# Nanobody design against a Segniliparus TNT domain-containing protein

Target, the TNT domain-containing protein from Segniliparus (possibly a single domain of it): MTEPVAQLNSIPAGEEFDHFGPETGRWLYPKGVSFASRSLPPESLVEPYQTYTATGEPFLPGWGLEESRAVPWFGQPGGGVQYLIVAPPGELPCVESLVLMGVLEPGSWK

Starting nanobody, numbered sequentially along the chain: QVQLQESGGGLVQPGGSLRLSCAASGLTSSKYRWSWYRQAPGKERELVATTDNTVDSTQYADSVKGRFTISRDNAKNTVSLQMNSLKPEDTAVYYCNLGTWEDGDRGQYWGQGTQVTVSS

Computed backbone of the complex, before any changes:
Amino acid sequence: MTEPVAQLNSIPAGEEFDHFGPETGRWLYPKGVSFASRSLPPESLVEPYQTYTATGEPFLPGWGLEESRAVPWFGQPGGGVQYLIVAPPGELPCVESLVLMGVLEPGSWK
Amino acid sequence: QVQLQESGGGLVQPGGSLRLSCAASGLTSSKYRWSWYRQAPGKERELVATTDNTVDSTQYADSVKGRFTISRDNAKNTVSLQMNSLKPEDTAVYYCNLGTWEDGDRGQYWGQGTQVTVSS
Repeated sequence: MTEPVAQLNSIPAGEEFDHFGPETGRWLYPKGVSFASRSLPPESLVEPYQTYTATGEPFLPGWGLEESRAVPWFGQPGGGVQYLIVAPPGELPCVESLVLMGVLEPGSWK
Repeated sequence: QVQLQESGGGLVQPGGSLRLSCAASGLTSSKYRWSWYRQAPGKERELVATTDNTVDSTQYADSVKGRFTISRDNAKNTVSLQMNSLKPEDTAVYYCNLGTWEDGDRGQYWGQGTQVTVSS
């Protein structure tokens, strides 16, 4: 079986990500990838936007990020790198979980 | 849970044709997008064709335009890839991918892959 392009089980400290939408969402993007490369619906631009910084803490067992490239959708060309949050059965694979776990911290709050 | 079942791969001579199919079970989203990817030995996985039910767009990799046709049957929750005029460089494992969108959440599902071999 072939996995997505890559699956990350740890993130180097200082790596930055962003996310459009509520913290219950399951997707992260490298900070600064163009909106068009994400293949999100245009209404995502008016959703809450937040940045996150990796702390360097390893994921708990069974947690991680699966790397892939966005395909064209919603009139957008795609092609940008994206990360799906993965978790063991019964867990909530969302941004909030990674923050509570200490893997990510919110902000570019100086 | 959405599950994908692929079929239709095989061995074919150059100039021949194959039709790949992929069926989804458990699909409940009203917005979705089908894709076919392929990965040849020693190469990165590449998008071959995609089609969706939101903006009804269909797109192909330049290398397959005019030879491959993606189609979907919404009643059966299936997607197909008709591959004509096959060339040795089309040899790869072909993967079905389903993207879903519901209430601000994107789902993504992969099939296990089916081998296509084009040899003289």

All structures and outcomes here are computed predictions, and none was measured.

## 1. Asp52→Asn

Asp52→Asn was predicted to diminish binding sharply. In the starting design, this CDR2 aspartate rested against the target's Trp73, but the variant could not be placed reliably. Asparagine has nearly the same shape, which suggests that the negative charge or the hydrogen-bonding pattern of aspartate mattered.

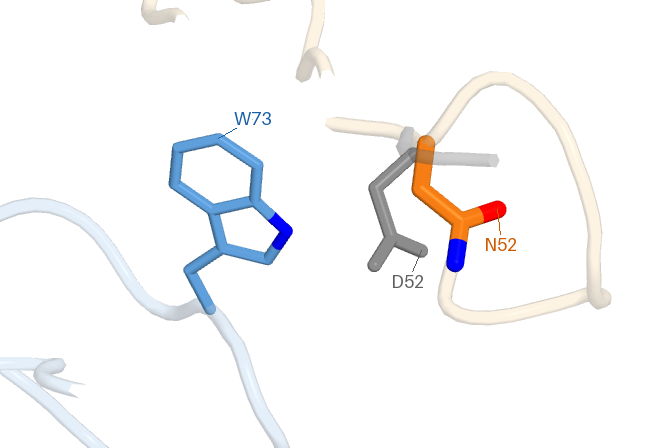
Asp52→Asn overlaid on the lead's pose near target Trp73, with the old side chain gray, the new one orange and target residues blue. Dashes in these pictures mark polar contacts in a single prediction; some don't hold up in repeat predictions, and the text doesn't count them.

## 2. Lys31→Phe

Lys31→Phe gave a poorer predicted binder. The CDR1 lysine had only grazed target Trp73, and no dependable pose emerged with phenylalanine. So faint a contact does not explain the loss, though a rigid ring may have suited this edge of the interface less than a flexible chain.

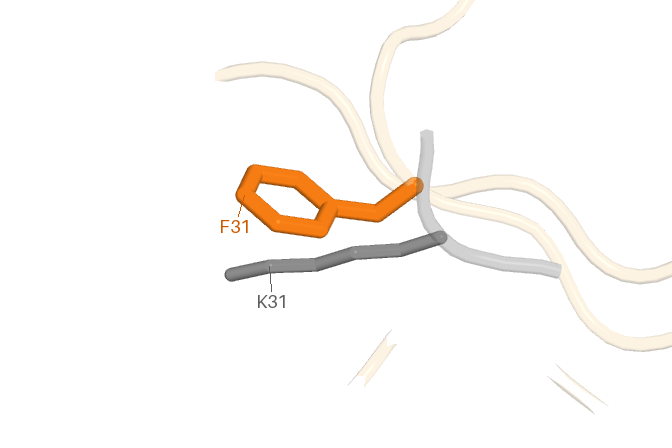
Lys31→Phe, with no target residue near enough to be drawn.

## 3. Ser35→Arg + Asp52→Ala

Ser35→Arg + Asp52→Ala brought a predicted loss. Ser35, in CDR1, had lightly brushed target Val71, while Asp52 lay against target Trp73. The variant's binding mode was uncertain. Arginine may have crowded a small site, or alanine may have lacked what the carboxylate supplied.

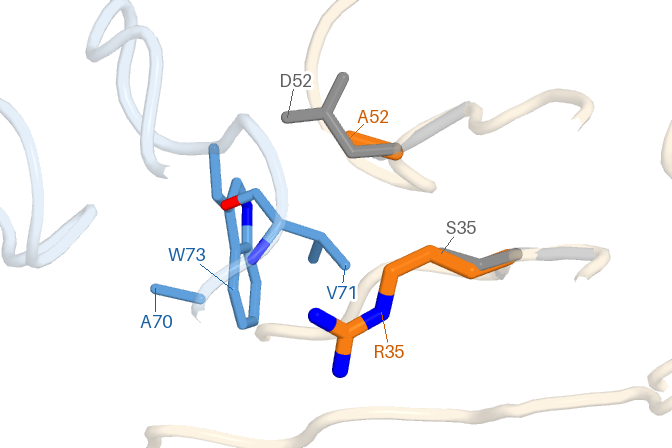
Ser35→Arg + Asp52→Ala overlaid on the lead's pose, with target Ala70, Val71 and Trp73.

## 4. Tyr32→Arg + Asp105→Ser

Tyr32→Arg + Asp105→Ser was predicted to diminish binding, and left no trustworthy pose. Tyr32, in CDR1, had made marginal contact with target Trp73, and Asp105, in CDR3, had formed a salt bridge with target Arg26. Serine cannot supply that charge pairing, but the new arginine could equally have been responsible.

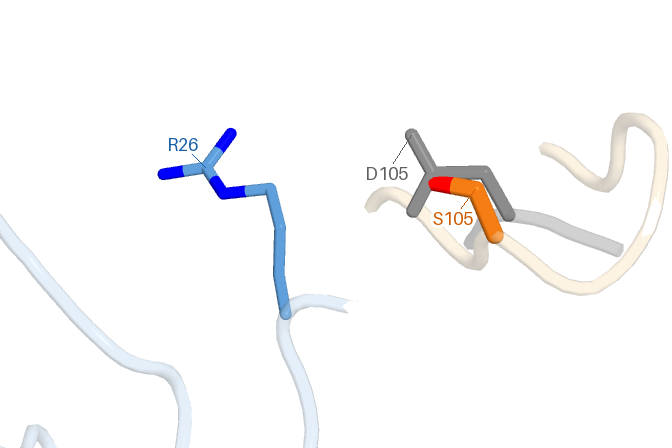
Asp105→Ser beside target Arg26.

## 5. Lys31→Met + Trp101→Tyr

Lys31→Met + Trp101→Tyr left predicted binding about the same. In CDR3, Trp101 had covered target Leu40, Pro41, Trp73 and Phe74. The smaller tyrosine kept all but Leu40, which binder Arg106 picked up, and Met31 settled against target Phe74.

Binder Asp105 lost its salt bridge, and Arg106 lost a hydrogen bond to the backbone of target Ser39. New packing may have offset these losses. The starting design remained the current lead.

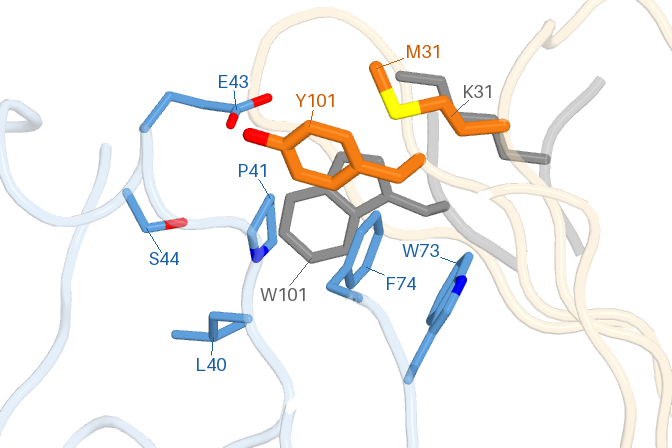
Lys31→Met + Trp101→Tyr among target Leu40, Pro41, Glu43, Ser44, Trp73 and Phe74.

## 6. Arg33→Trp + Asp52→Tyr

A large predicted loss followed Arg33→Trp + Asp52→Tyr. Arg33, in CDR1, had lain against target Val71 and Trp73, the latter shared with Asp52. No convincing complex was obtained. The target loop is hydrophobic, but bulky rings may not have fitted where the charged side chains had been.

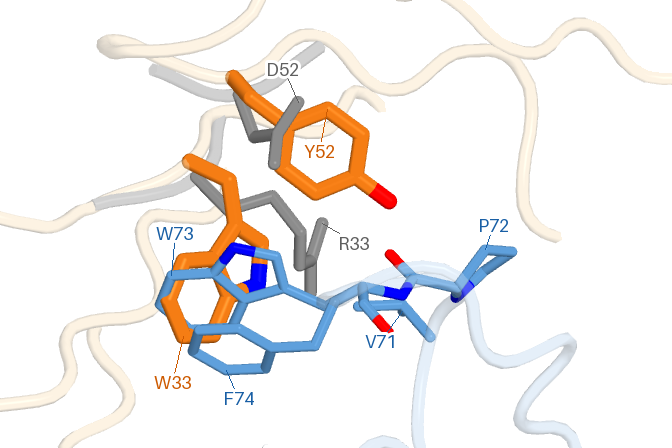
Arg33→Trp + Asp52→Tyr overlaid on the lead's pose, with target Val71, Pro72, Trp73 and Phe74.

## 7. Asp52→Ile + Gln59→Ile

Asp52→Ile + Gln59→Ile made a much poorer predicted binder. These CDR2 residues had touched target Trp73 and Pro72, respectively, and the variant had no reliable placement. Losing Asp52 could have been enough, so the effect of isoleucine at 59 remained unknown.

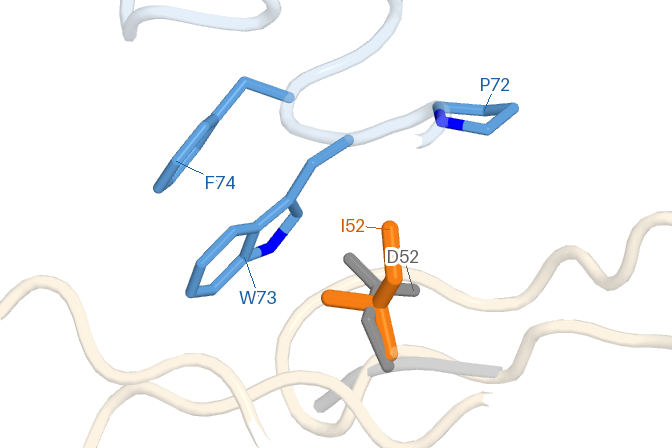
Asp52→Ile + Gln59→Ile overlaid on the lead's pose, with target Pro72, Trp73 and Phe74.

## 8. Ser35→Thr + Asp52→Asn

Ser35→Thr + Asp52→Asn was predicted to diminish binding greatly, with the pose unresolved. Threonine added a methyl group at a position that had only skimmed target Val71. It did not rescue the asparagine near target Trp73, which had caused a large predicted loss alone.

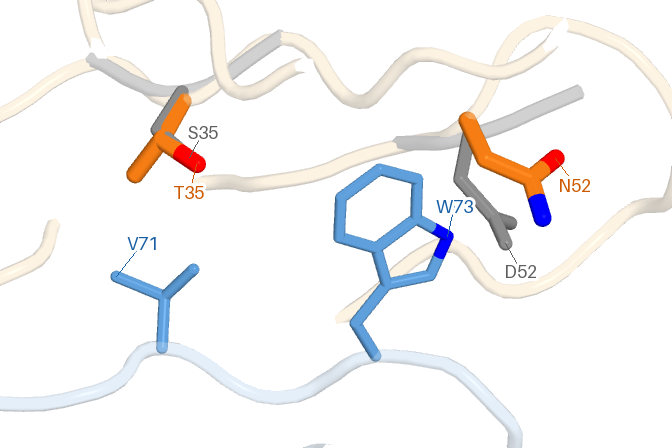
Ser35→Thr + Asp52→Asn overlaid on the lead's pose, with target Val71 and Trp73.

## 9. Thr54→Ile + Asp105→Asn

For Thr54→Ile + Asp105→Asn, the predicted loss was large. Thr54, in CDR2, had hydrogen-bonded to target Trp73 and leaned on target Phe74. Isoleucine lacks its hydroxyl, and asparagine lacks the charge that paired Asp105 with target Arg26. Either change might explain why no credible pose was found.

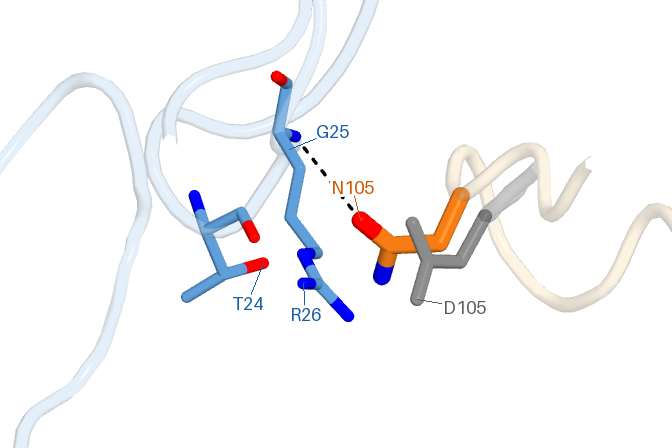
Asp105→Asn near target Thr24, Gly25 and Arg26.

## 10. Arg106→Leu

Arg106→Leu was predicted to boost binding, and the variant became the current lead. The CDR3 arginine had packed against target Trp27, made a backbone hydrogen bond to it, and hydrogen-bonded to the backbone of target Arg38 and Ser39.

Leucine gave up the Arg38 and Ser39 bonds but kept the Trp27 interactions, adding a backbone hydrogen bond to target Arg26 and packing against target Trp73. Binder Trp101 lost touch with target Leu40. A compact nonpolar side chain probably suited the space between the tryptophans better than a long charged one.

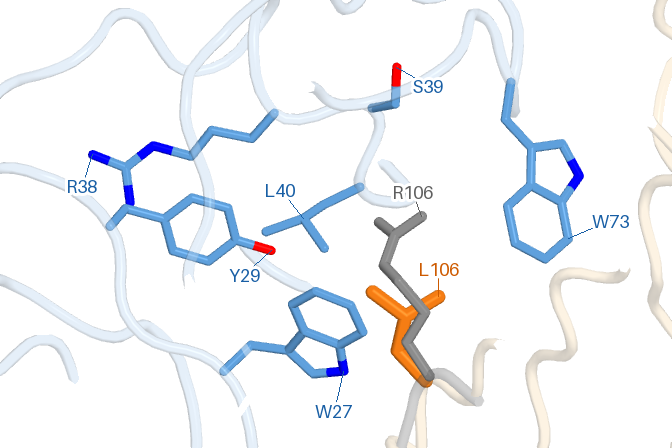
Arg106→Leu among target Trp27, Tyr29, Arg38, Ser39, Leu40 and Trp73.

## 11. Arg33→Tyr + Gln108→Asp

Arg33→Tyr + Gln108→Asp yielded a far poorer predicted binder than the current lead, with no settled pose. Arg33 had contacted target Val71 and Trp73, and Gln108, in CDR3, had rested on target Trp27. Tyrosine may have fitted badly, or the shorter, charged aspartate may have been a poor neighbor for Trp27.

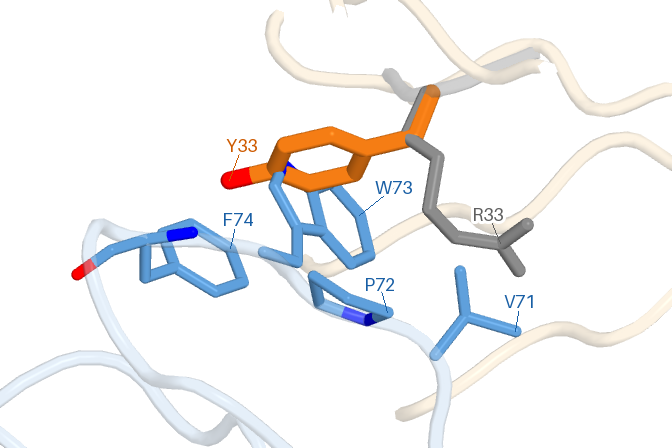
Arg33→Tyr overlaid on the lead's pose, with target Val71, Pro72, Trp73 and Phe74.

## 12. Trp34→Met

Trp34→Met made no appreciable difference to predicted binding. Neither residue at this CDR1 position contacted the target consistently, although the pose shifted. This side chain usually points into a nanobody's core, so internal repacking could account for the movement. The current lead was kept.

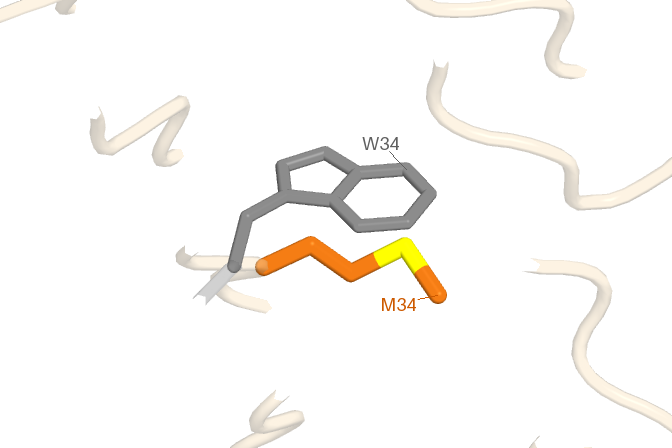
Trp34→Met, with no target residue within drawing range.

## 13. Arg33→Phe + Asp105→Glu

Arg33→Phe + Asp105→Glu produced a steep predicted loss and an uncertain complex. Phenylalanine replaced the flexible arginine beside target Val71 and Trp73, while glutamate kept the charge facing target Arg26 but lengthened its reach. Aromatic residues at 33 had repeatedly accompanied large predicted losses, though always with a second mutation.

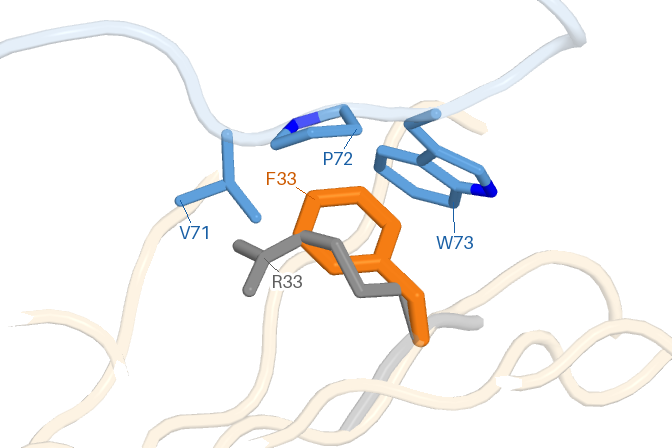
Arg33→Phe overlaid on the lead's pose, with target Val71, Pro72 and Trp73.

## 14. Trp34→Met + Gly107→Tyr

Trp34→Met + Gly107→Tyr delivered a predicted gain, and both mutations entered the current lead. Gly107, in CDR3, had scarcely reached target Arg26, whereas tyrosine packed against it, plausibly because aromatic rings pair well with arginine's flat, positive end. Met34 again made no consistent target contact and had been neutral alone, making tyrosine the likelier cause.

Elsewhere, binder Lys31 met target Phe74, Thr50 met target Pro72, and Asp52 hydrogen-bonded to the Phe74 backbone. Binder Thr54 lost its bond to target Trp73, while binder Val55 and Gln108 came away from target Phe74 and Trp27, respectively.

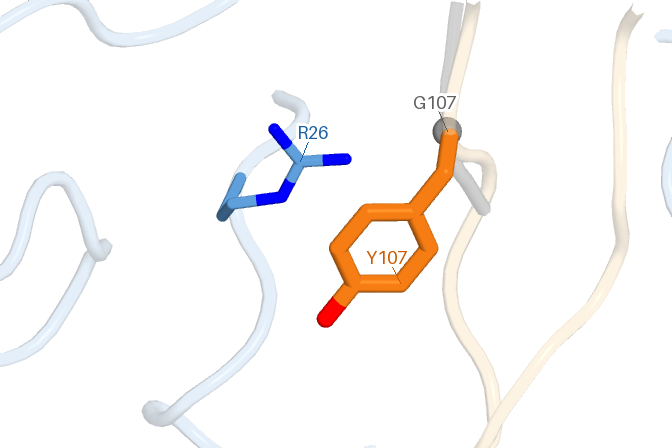
Gly107→Tyr beside target Arg26.

## 15. Tyr32→Asp + Gly104→Tyr

Tyr32→Asp + Gly104→Tyr made a better predicted binder, and both mutations were carried forward. Gly104, in CDR3, had lacked any lasting target contact, but tyrosine reached target Pro22 and Glu47. Asp32 only brushed target Trp73, without the backbone hydrogen bond Tyr32 had made in the preceding lead.

Binder Lys31 left target Phe74, and Asp52 lost hydrogen bonds to the backbone of target Phe74 and Gly75. The added aromatic packing may have outweighed these losses, but neither mutation was tested alone.

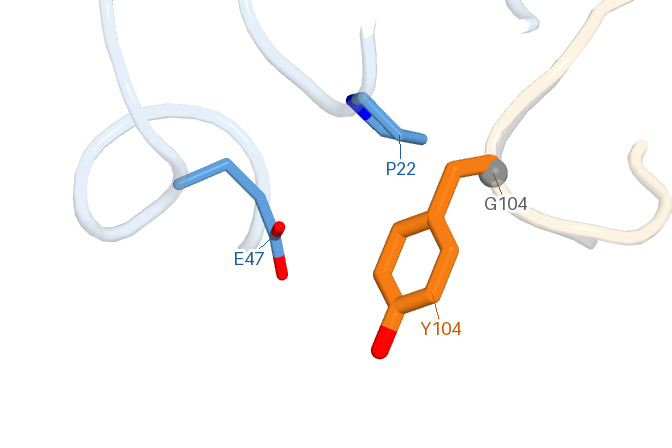
Gly104→Tyr with target Pro22 and Glu47.

## 16. Arg33→Glu + Trp101→Phe

Arg33→Glu + Trp101→Phe was predicted to diminish binding severely, and no reliable pose remained. Glutamate reversed the charge beside target Val71 and Trp73, while phenylalanine shrank the ring covering target Leu40, Pro41, Trp73 and Phe74. Tyrosine had been tolerated at 101 in an earlier background, so the charge reversal seemed the stronger suspect.

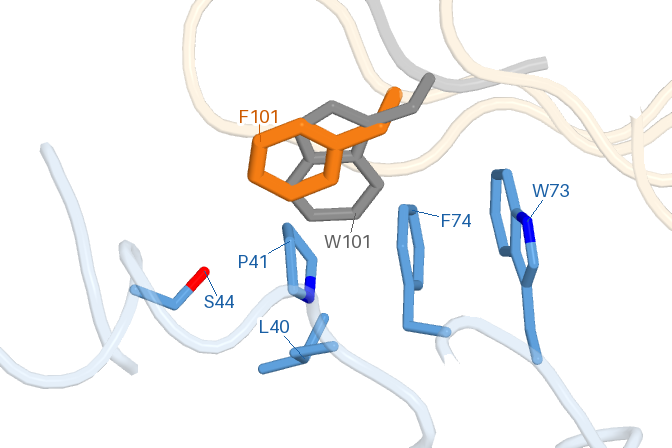
Trp101→Phe among target Leu40, Pro41, Ser44, Trp73 and Phe74.

## 17. Thr50→Ser + Asp52→Pro

Thr50→Ser + Asp52→Pro ended in a large predicted loss, with no dependable binding mode. Serine lacked the methyl group of Thr50, a CDR2 residue that had packed against target Val71 and Pro72. Proline removed the carboxylate beside target Trp73 and may also have distorted the binder's backbone.

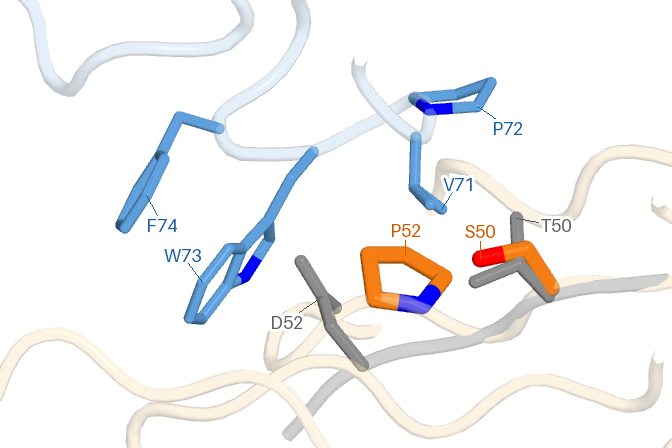
Thr50→Ser + Asp52→Pro overlaid on the lead's pose, with target Val71, Pro72, Trp73 and Phe74.

## What the predictions favor

The best design was variant 15, carrying Tyr32→Asp + Trp34→Met + Gly104→Tyr + Arg106→Leu + Gly107→Tyr. It was a far better predicted binder than the start, with a confidently modelled interface.

Final sequence: QVQLQESGGGLVQPGGSLRLSCAASGLTSSKDRMSWYRQAPGKERELVATTDNTVDSTQYADSVKGRFTISRDNAKNTVSLQMNSLKPEDTAVYYCNLGTWEDYDLYQYWGQGTQVTVSS

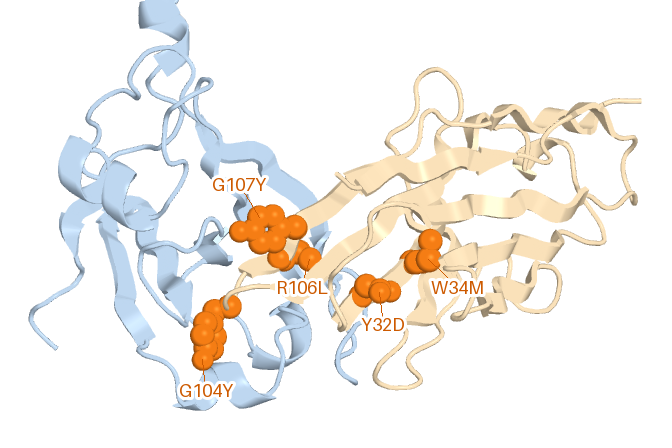
The final complex, with the target pale blue, the binder pale orange and the side chains changed from the start as orange spheres.

The predictions favored gripping the target's Val71–Phe74 loop with binder Arg33, Thr50, Asp52, Gln59 and framework Leu47. A large aromatic at binder position 101 linked that loop to target Leu40 and Pro41. Nearby, binder Lys31 finished in a salt bridge with target Glu43, although methionine had been tolerated there in a paired mutation.

Every predicted gain involved more CDR3 packing. The favored binder residues were a nonpolar leucine at 106 between target Trp27 and Trp73, tyrosine at 107 against target Arg26, and tyrosine at 104 over target Pro22 and Glu47. Binder Asp105 complemented them by packing against target Gly25 and Arg26 and engaging both the backbone and the charge of Arg26.

The clearest change to avoid was replacing binder Asp52, where even asparagine alone caused a large predicted loss. Phenylalanine at 31 was also disfavored. Every variant that replaced Arg33 or Asp105 was a poorer predicted binder too, so the predictions favored keeping both, although neither was mutated in isolation.